The binder covers a patch of β-strands, with neighbouring loops and part of a helix, on a DUF4189 domain-containing protein from Lysobacter. All structures and binding effects described here are predicted by computation, not measured.

Target sequence: MKKVVLLLAVLVALPTGPSKAEGGCPPGQIPYSGTSLGSCGPIQGVSTPASPGPSWASRWGAIATDDAGAFGIVAEVDSKSAAKAQALKECRDRSTKNKCRLSFAYKNQCAVVVASRTASFSESAATLEEALENANQVCRKSSESECWIYYSGCSLPVRVR

The starting binder is a helical minibinder of 83 residues: GKKYTFKELRELLVKEILKKELEKMKKGEPAMNRAEINSTMLRFIAKLFGIKPSEVPKYLSLKEFNEIADELEKMIKELRKKQ

Here is the predicted structure of the unmutated complex.
């Protein structure tokens, strides 16, 4: 009983997590030839993998408005804070009311502004079609005039590798 | 790029939209509704500046757009009355 308990405690205490039957070495490591799958190390004689897989960077957009027909609309920005600041600045540059607010910022999505004669409705969604459907539904419910697309665009991930 | 004052852009839009309305009248087609006016304005502005339609909000606010579109809607009604 003491020897079995001691063996189990030693196995649990090993700092290398046991690799169970998979070829699941961490990235940049391979199992050594002729060793168990629990033995990983750097690839010898190769400084890096020849080609890492694709990598994608998020892209941000934002919409700001003065609720009086001035808009700041930005897309494909590389940070949330930059998208927000740029949208607010563009709204202020166009507004005569000096009361711009952020409607929203969004990441890796599409956004729209749907308008009627008297109102506007801004939405974001995973696809342009979804954003338009949502905005049109709200516009038709809330407005007696026809609804139309003032803005539509996307901020989708970009390949950086 | 091309630069236009609001007055100049308005005059170009009025000219283009009324030209299209007259063409529809000759074909016996119904008057442009507000959605048709708006989409035609958006496309013409994009073409005039050589930009994507998604960039038009950078050149014309929604307020300014609606002011021109409201004016055009009234002008089309008056044009159709005089038949």

The target's strands present F71, I73, A115, W148, Y150 and Y151, bordered by G69, E146, R94 and R117. Every mutation is in the binder and is made on the parent, the best design so far.

## Design 1

Is predicted binding up, down or flat after A35H+D70Y? Sharply down. In the parent, A35 in helix 2 hydrogen-bonds through its backbone to the target's E146, and D70 in helix 4 grazes the target's R117. The variant has no reliable pose. Either new ring might crowd the interface.

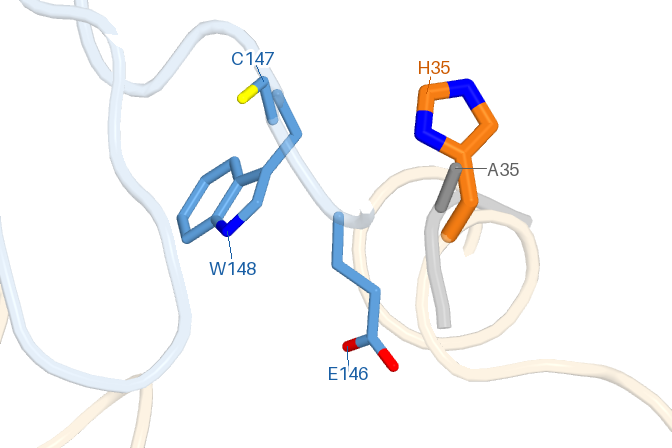
A35H near the target's E146, C147 and W148, with the old side chain gray, the new one orange and target residues blue. Only one of the repeated predictions is pictured each time, with dashes for its possible hydrogen bonds; the text follows the consensus of the predictions, so the two can differ.

## Design 2

Is E73D predicted to bind worse than the parent? No, about equally. The shorter acid in helix 4 loses its salt bridge to the target's R117, suggesting that this pairing contributes little. The parent stays.

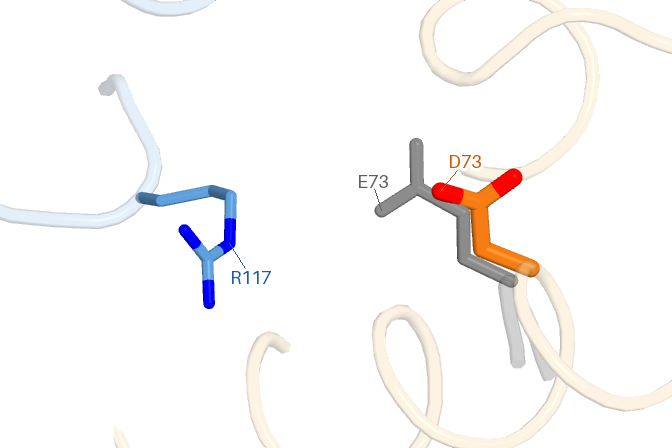
E73D beside the target's R117.

## Design 3

Would L42K+S54K+L62A outcompete the parent in the model? No, it would plausibly lose badly. L62, in helix 4, normally packs against the target's G69, F71, A115, W148 and Y150, while L42 brushes I149 and Y150, and S54 rests on Y151. No dependable pose remains. Alanine could leave a cavity, but the lysines also bring charge near hydrophobic surface.

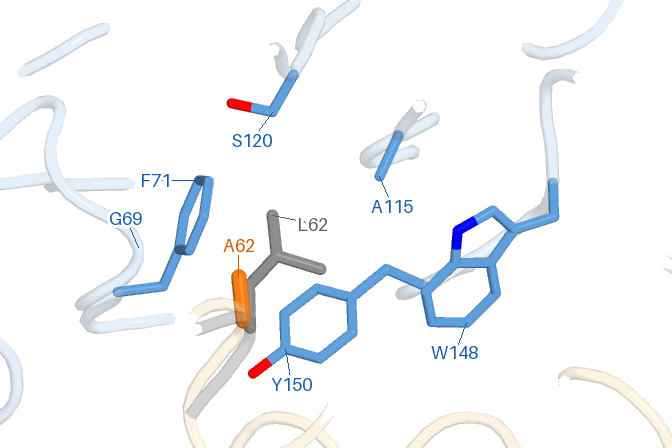
L62A laid onto the parent's pose, with the target's F71, A115, W148 and Y150.

## Design 4

Is L13A+N38V+F65I predicted to be favourable or unfavourable? Neither; it looks neutral. Position 13 makes no lasting target contact. V38, in helix 2, and I65, in helix 4, keep packing on the target's W148, and I65 adds Y150. Losing the A35–E146 hydrogen bond and P57's contact with the target's I73 may offset that addition. The parent stays.

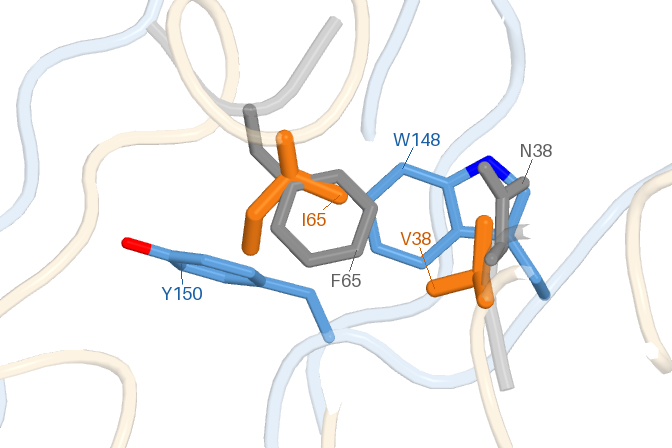
F65I and N38V against the target's W148 and Y150.

## Design 5

Does D70G reduce predicted affinity? No, it leaves it about as is. Glycine gives up a faint contact with the target's R117, which appears dispensable. The mutation is not kept.

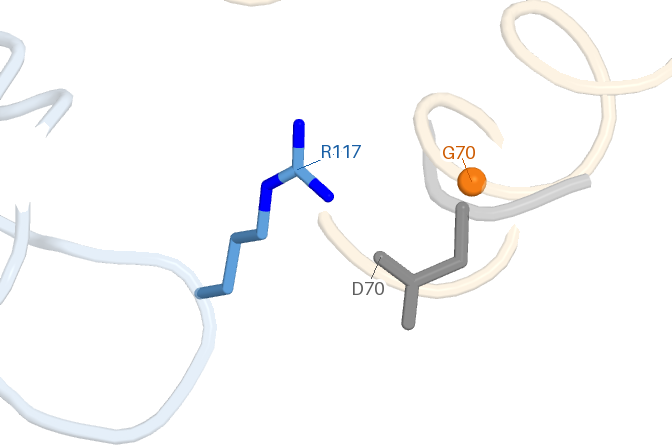
D70G near the target's R117.

## Design 6

Which way does modelled binding move after L62N+E73H? Far down, with no credible pose. Shedding E73's salt bridge was tolerated in E73D, so suspicion falls on asparagine, a polar amide placed among the target's F71, W148 and Y150. The histidine is not tested alone, however.

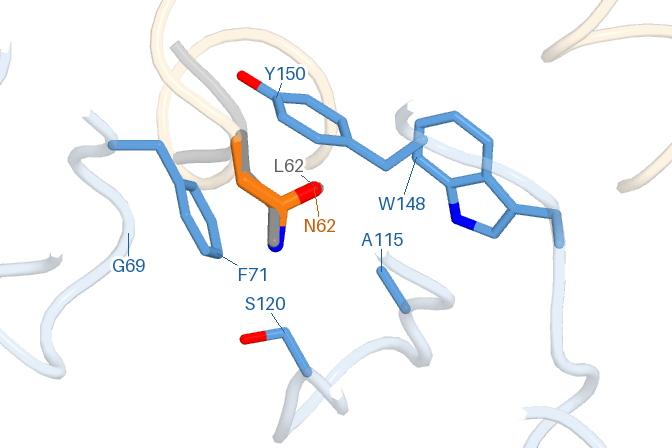
L62N among the target's G69, F71, W148 and Y150.

## Design 7

Is L62M expected to bind worse than the parent? Yes, much worse. This mutation alone leaves the binder without a reliable pose. Methionine is hydrophobic but unbranched and more flexible, so the target's pocket around F71, A115 and Y150 seems to need leucine's shape as well as its nonpolar character.

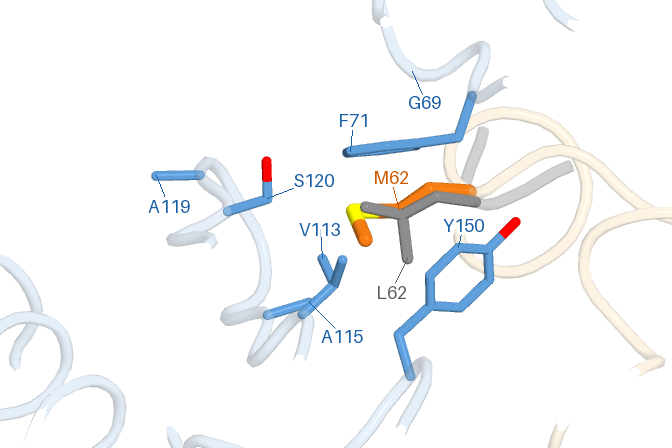
L62M with the target's F71, A115, S120 and Y150.

## Design 8

Is L42I+L60D+E73D predicted to outcompete the parent? No, it falls far behind and has no convincing pose. E73D was neutral alone, which points toward the other mutations. L60, in the loop before helix 4, offers a backbone hydrogen bond to the target's Y150. Aspartate might unsettle that loop, or isoleucine might disturb helix 2 near Y150.

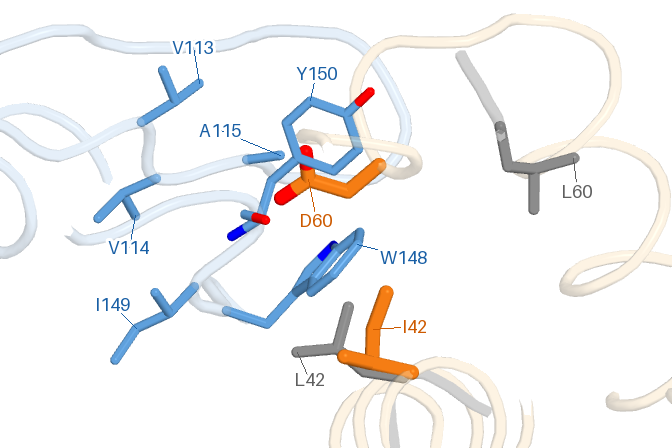
L60D and L42I laid onto the parent's pose, near the target's W148, I149 and Y150.

## Design 9

Does P57E+L62T look favourable or unfavourable in the prediction? Strongly unfavourable. P57, in helix 3, normally lies on the target's I73, Y150 and Y151. Both mutations put polar groups where nonpolar side chains packed, and either could explain why the pose becomes uncertain.

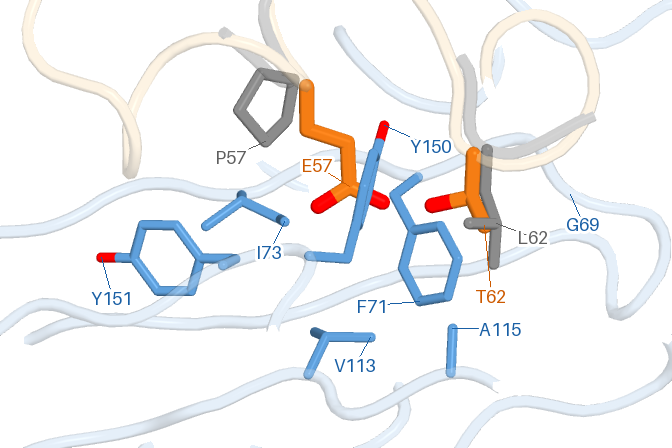
L62T and P57E laid onto the parent's pose, with the target's F71, I73, Y150 and Y151.

## Design 10

Does A35V reduce computed affinity? No, it raises it. Valine packs against the target's E146, where alanine made a backbone hydrogen bond. A little more nonpolar bulk probably fills this edge of the interface better. A35V joins the parent.

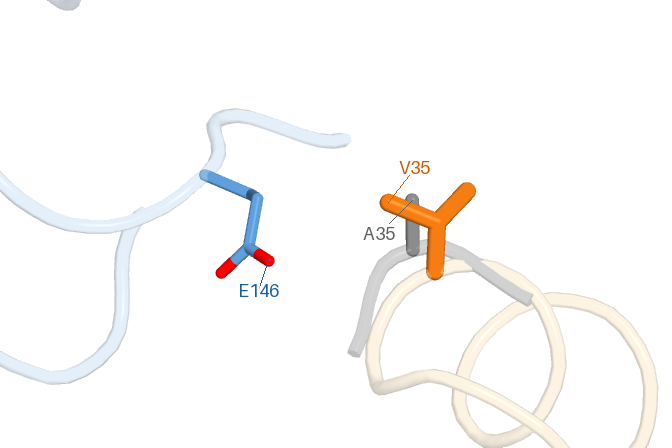
A35V beside the target's E146.

## Design 11

After N33T+F65M, is predicted binding up, down or flat? Up. Loop position 33, previously out of contact, now brushes the target's E146. M65 keeps phenylalanine's packing on the target's W148 and adds Y150. Its flexibility may help it fit between the rings, but I65 also reached Y150 in a neutral design, and T33 may contribute. Both mutations are carried forward.

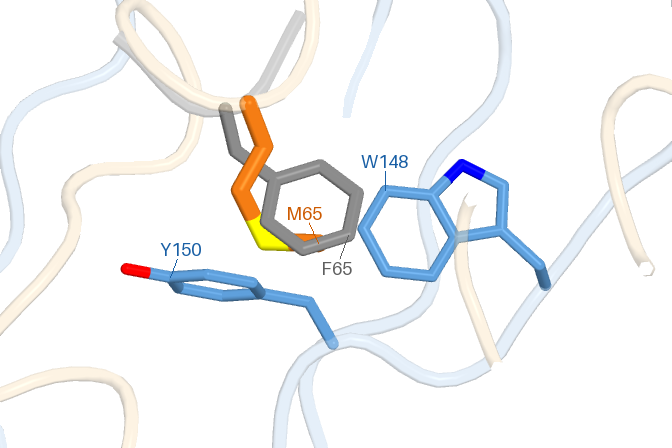
F65M with the target's W148 and Y150, the old binder laid onto the new pose.

## Design 12

Is L60F+L62I a worse binder than the parent in the model? Yes, by a wide margin. F60 preserves the backbone bond to the target's Y150, but I62 loses its own, along with packing on G69 and W148. The binder's K63 also lets go of G69. New contacts from L42 and N66 do not compensate. Isoleucine's branch near the backbone may fit poorly, though F60 could share the blame.

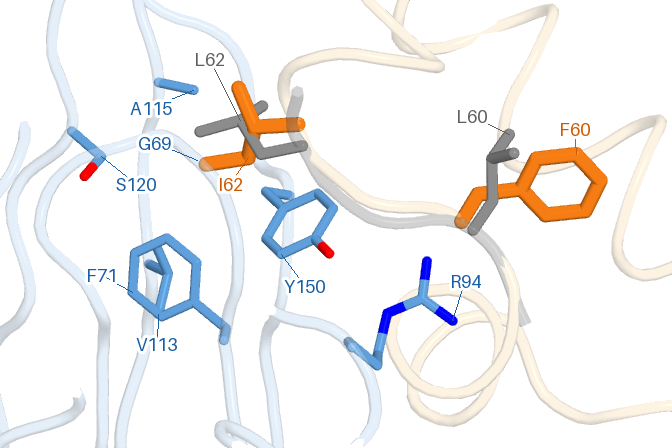
L62I and L60F with the target's G69, F71, A115 and Y150.

## Design 13

Would V35A+P57G+I76V be expected to outcompete the parent? No, it would plausibly lose heavily. V35 by now also packs on the target's W148, and alanine gives that up. G57 adds a backbone bond to the target's Y150 but loses proline's packing on I73, Y150 and Y151, while S54 slides from Y151 to S152. Position 76 stays out of contact. Lost nonpolar packing is the likely cost.

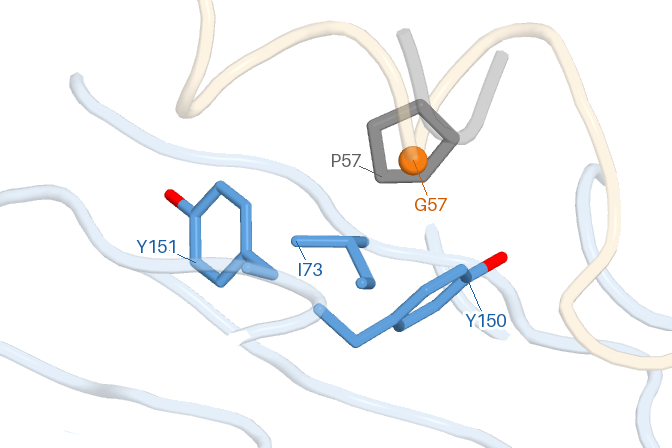
P57G over the target's I73, Y150 and Y151.

## Design 14

Is S61Y+L62T favourable or unfavourable for predicted binding? Very unfavourable, and no trustworthy pose emerges. Loop residue S61 only skims the target's G69, A70 and Y150. Tyrosine may be too large there, and threonine again removes the leucine from its pocket.

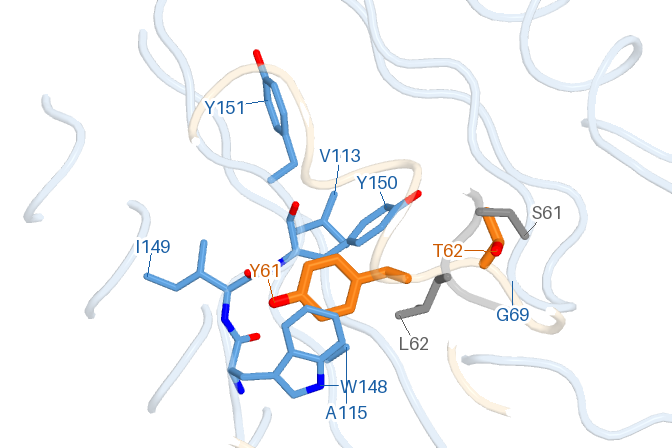
L62T and S61Y laid onto the parent's pose, near the target's G69, A115 and Y150.

## Design 15

Does N38R+L62Y reduce modelled affinity? Yes, greatly. R38 gains a salt bridge to the target's E146, and Y62 reaches on to T118, A119 and S120. But the binder shifts, the backbones of positions 62 and 63 no longer bond to the target's G69, and V35 leaves E146. The larger side chains seem to gain contacts at the expense of the original fit.

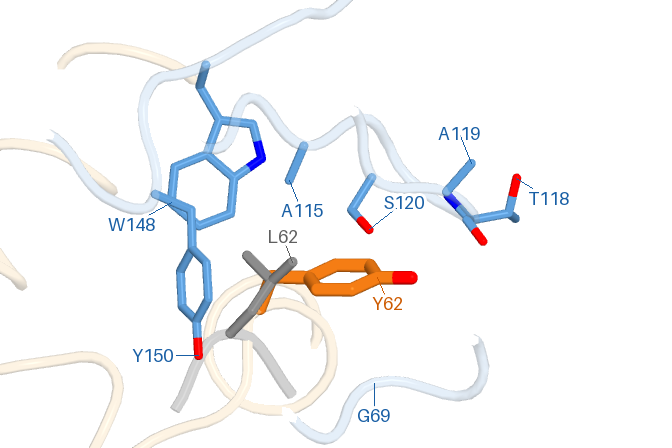
L62Y with the target's G69, T118, S120 and W148.

## Design 16

Where does predicted binding go after V35L+S54G+E73W? Steeply down. L35 keeps the target's W148 but loses E146, G54 only grazes Y151, and W73 forms no replacement for the R117 salt bridge. Glycine may also loosen helix 3. No single loss can be held responsible.

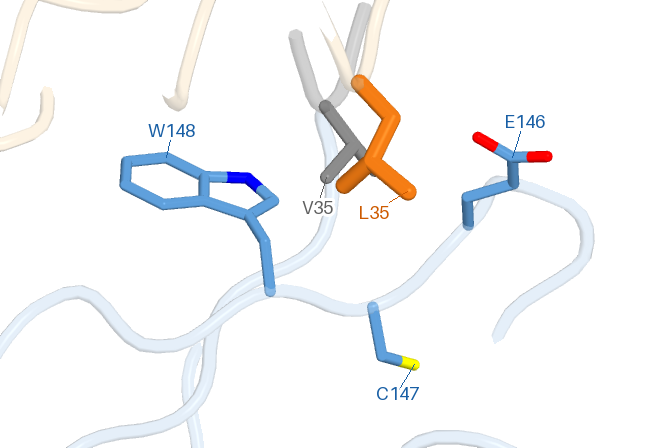
V35L near the target's E146, C147 and W148.

## Design 17

Is K58Y+L62F+N66L predicted to bind worse than the parent? Yes, far worse, with no reliable pose. Tyrosine cannot make K58's salt bridge from helix 3 to the target's E90, and leucine removes a polar group near the target's S116 and R117. Given the earlier results at position 62, a poorly fitting phenylalanine is a likely cause.

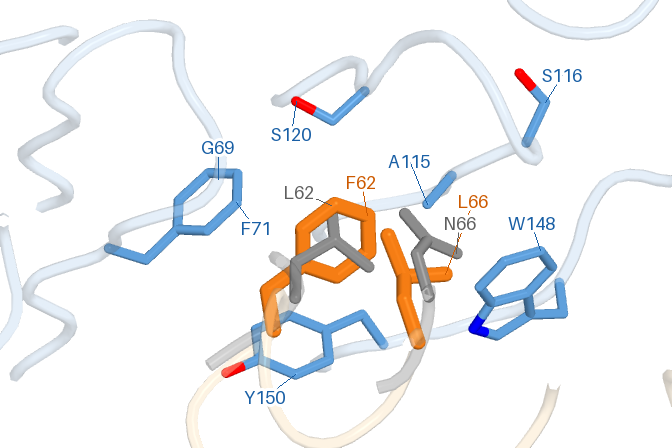
L62F and N66L with the target's F71, A115, S116 and W148.

## Design 18

Would F49K+K63A+N66Q outcompete the parent in the prediction? Yes, plausibly it would. In helix 4, N66 only brushed the target's S116 and R117, whereas the longer Q66 hydrogen-bonds to both backbones and packs on R117. A63 keeps the backbone bond and packing with the target's G69, and position 49 remains out of contact. The K58–E90 and D70–R117 salt bridges lapse. Glutamine's reach is an appealing explanation, though it is not tested alone. All three mutations are kept.

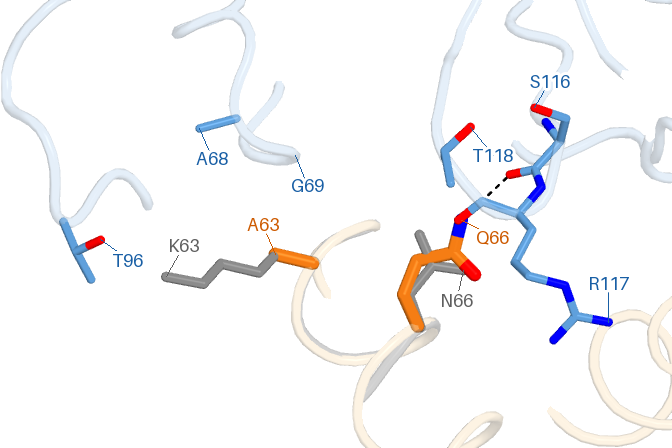
K63A and N66Q with the target's G69, S116 and R117.

## What the target asks of a binder

The best design carries N33T+A35V+F49K+K63A+F65M+N66Q. It has a confidently modelled interface and is predicted to bind far better than the start.

Final sequence: GKKYTFKELRELLVKEILKKELEKMKKGEPAMTRVEINSTMLRFIAKLKGIKPSEVPKYLSLAEMQEIADELEKMIKELRKKQ

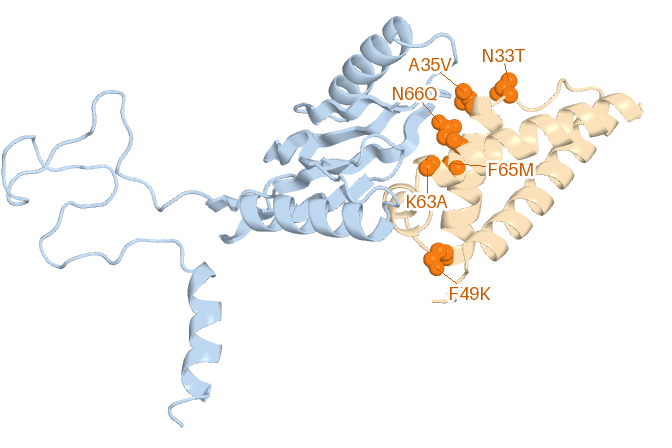
The final complex, with the target pale blue, the binder pale orange and side chains that differ from the start as orange spheres.

The predictions favor leucine at binder position 62, seated among the target's F71, A115, W148 and Y150. Every design replacing it fares far worse, although only methionine is tested alone. They also favor preserving the nearby backbone hydrogen bonds, from positions 62 and 63 to the target's G69 and from 60 and 62 to its Y150.

Around that anchor, the models favor nonpolar packing: proline at 57 on the target's I73, Y150 and Y151, and valine at 35 against E146 and W148. Methionine at 65, on W148 and Y150, and glutamine at 66, bonding to the S116–R117 backbone, both belong to improved designs, but share the credit with other mutations.

Salt bridges to the target's R117 and E90 appear expendable. The changes to avoid are reshaping the side chain at 62 and, less certainly, trading nonpolar packing for glycine or charge, or adding bulk that shifts the binder away from G69.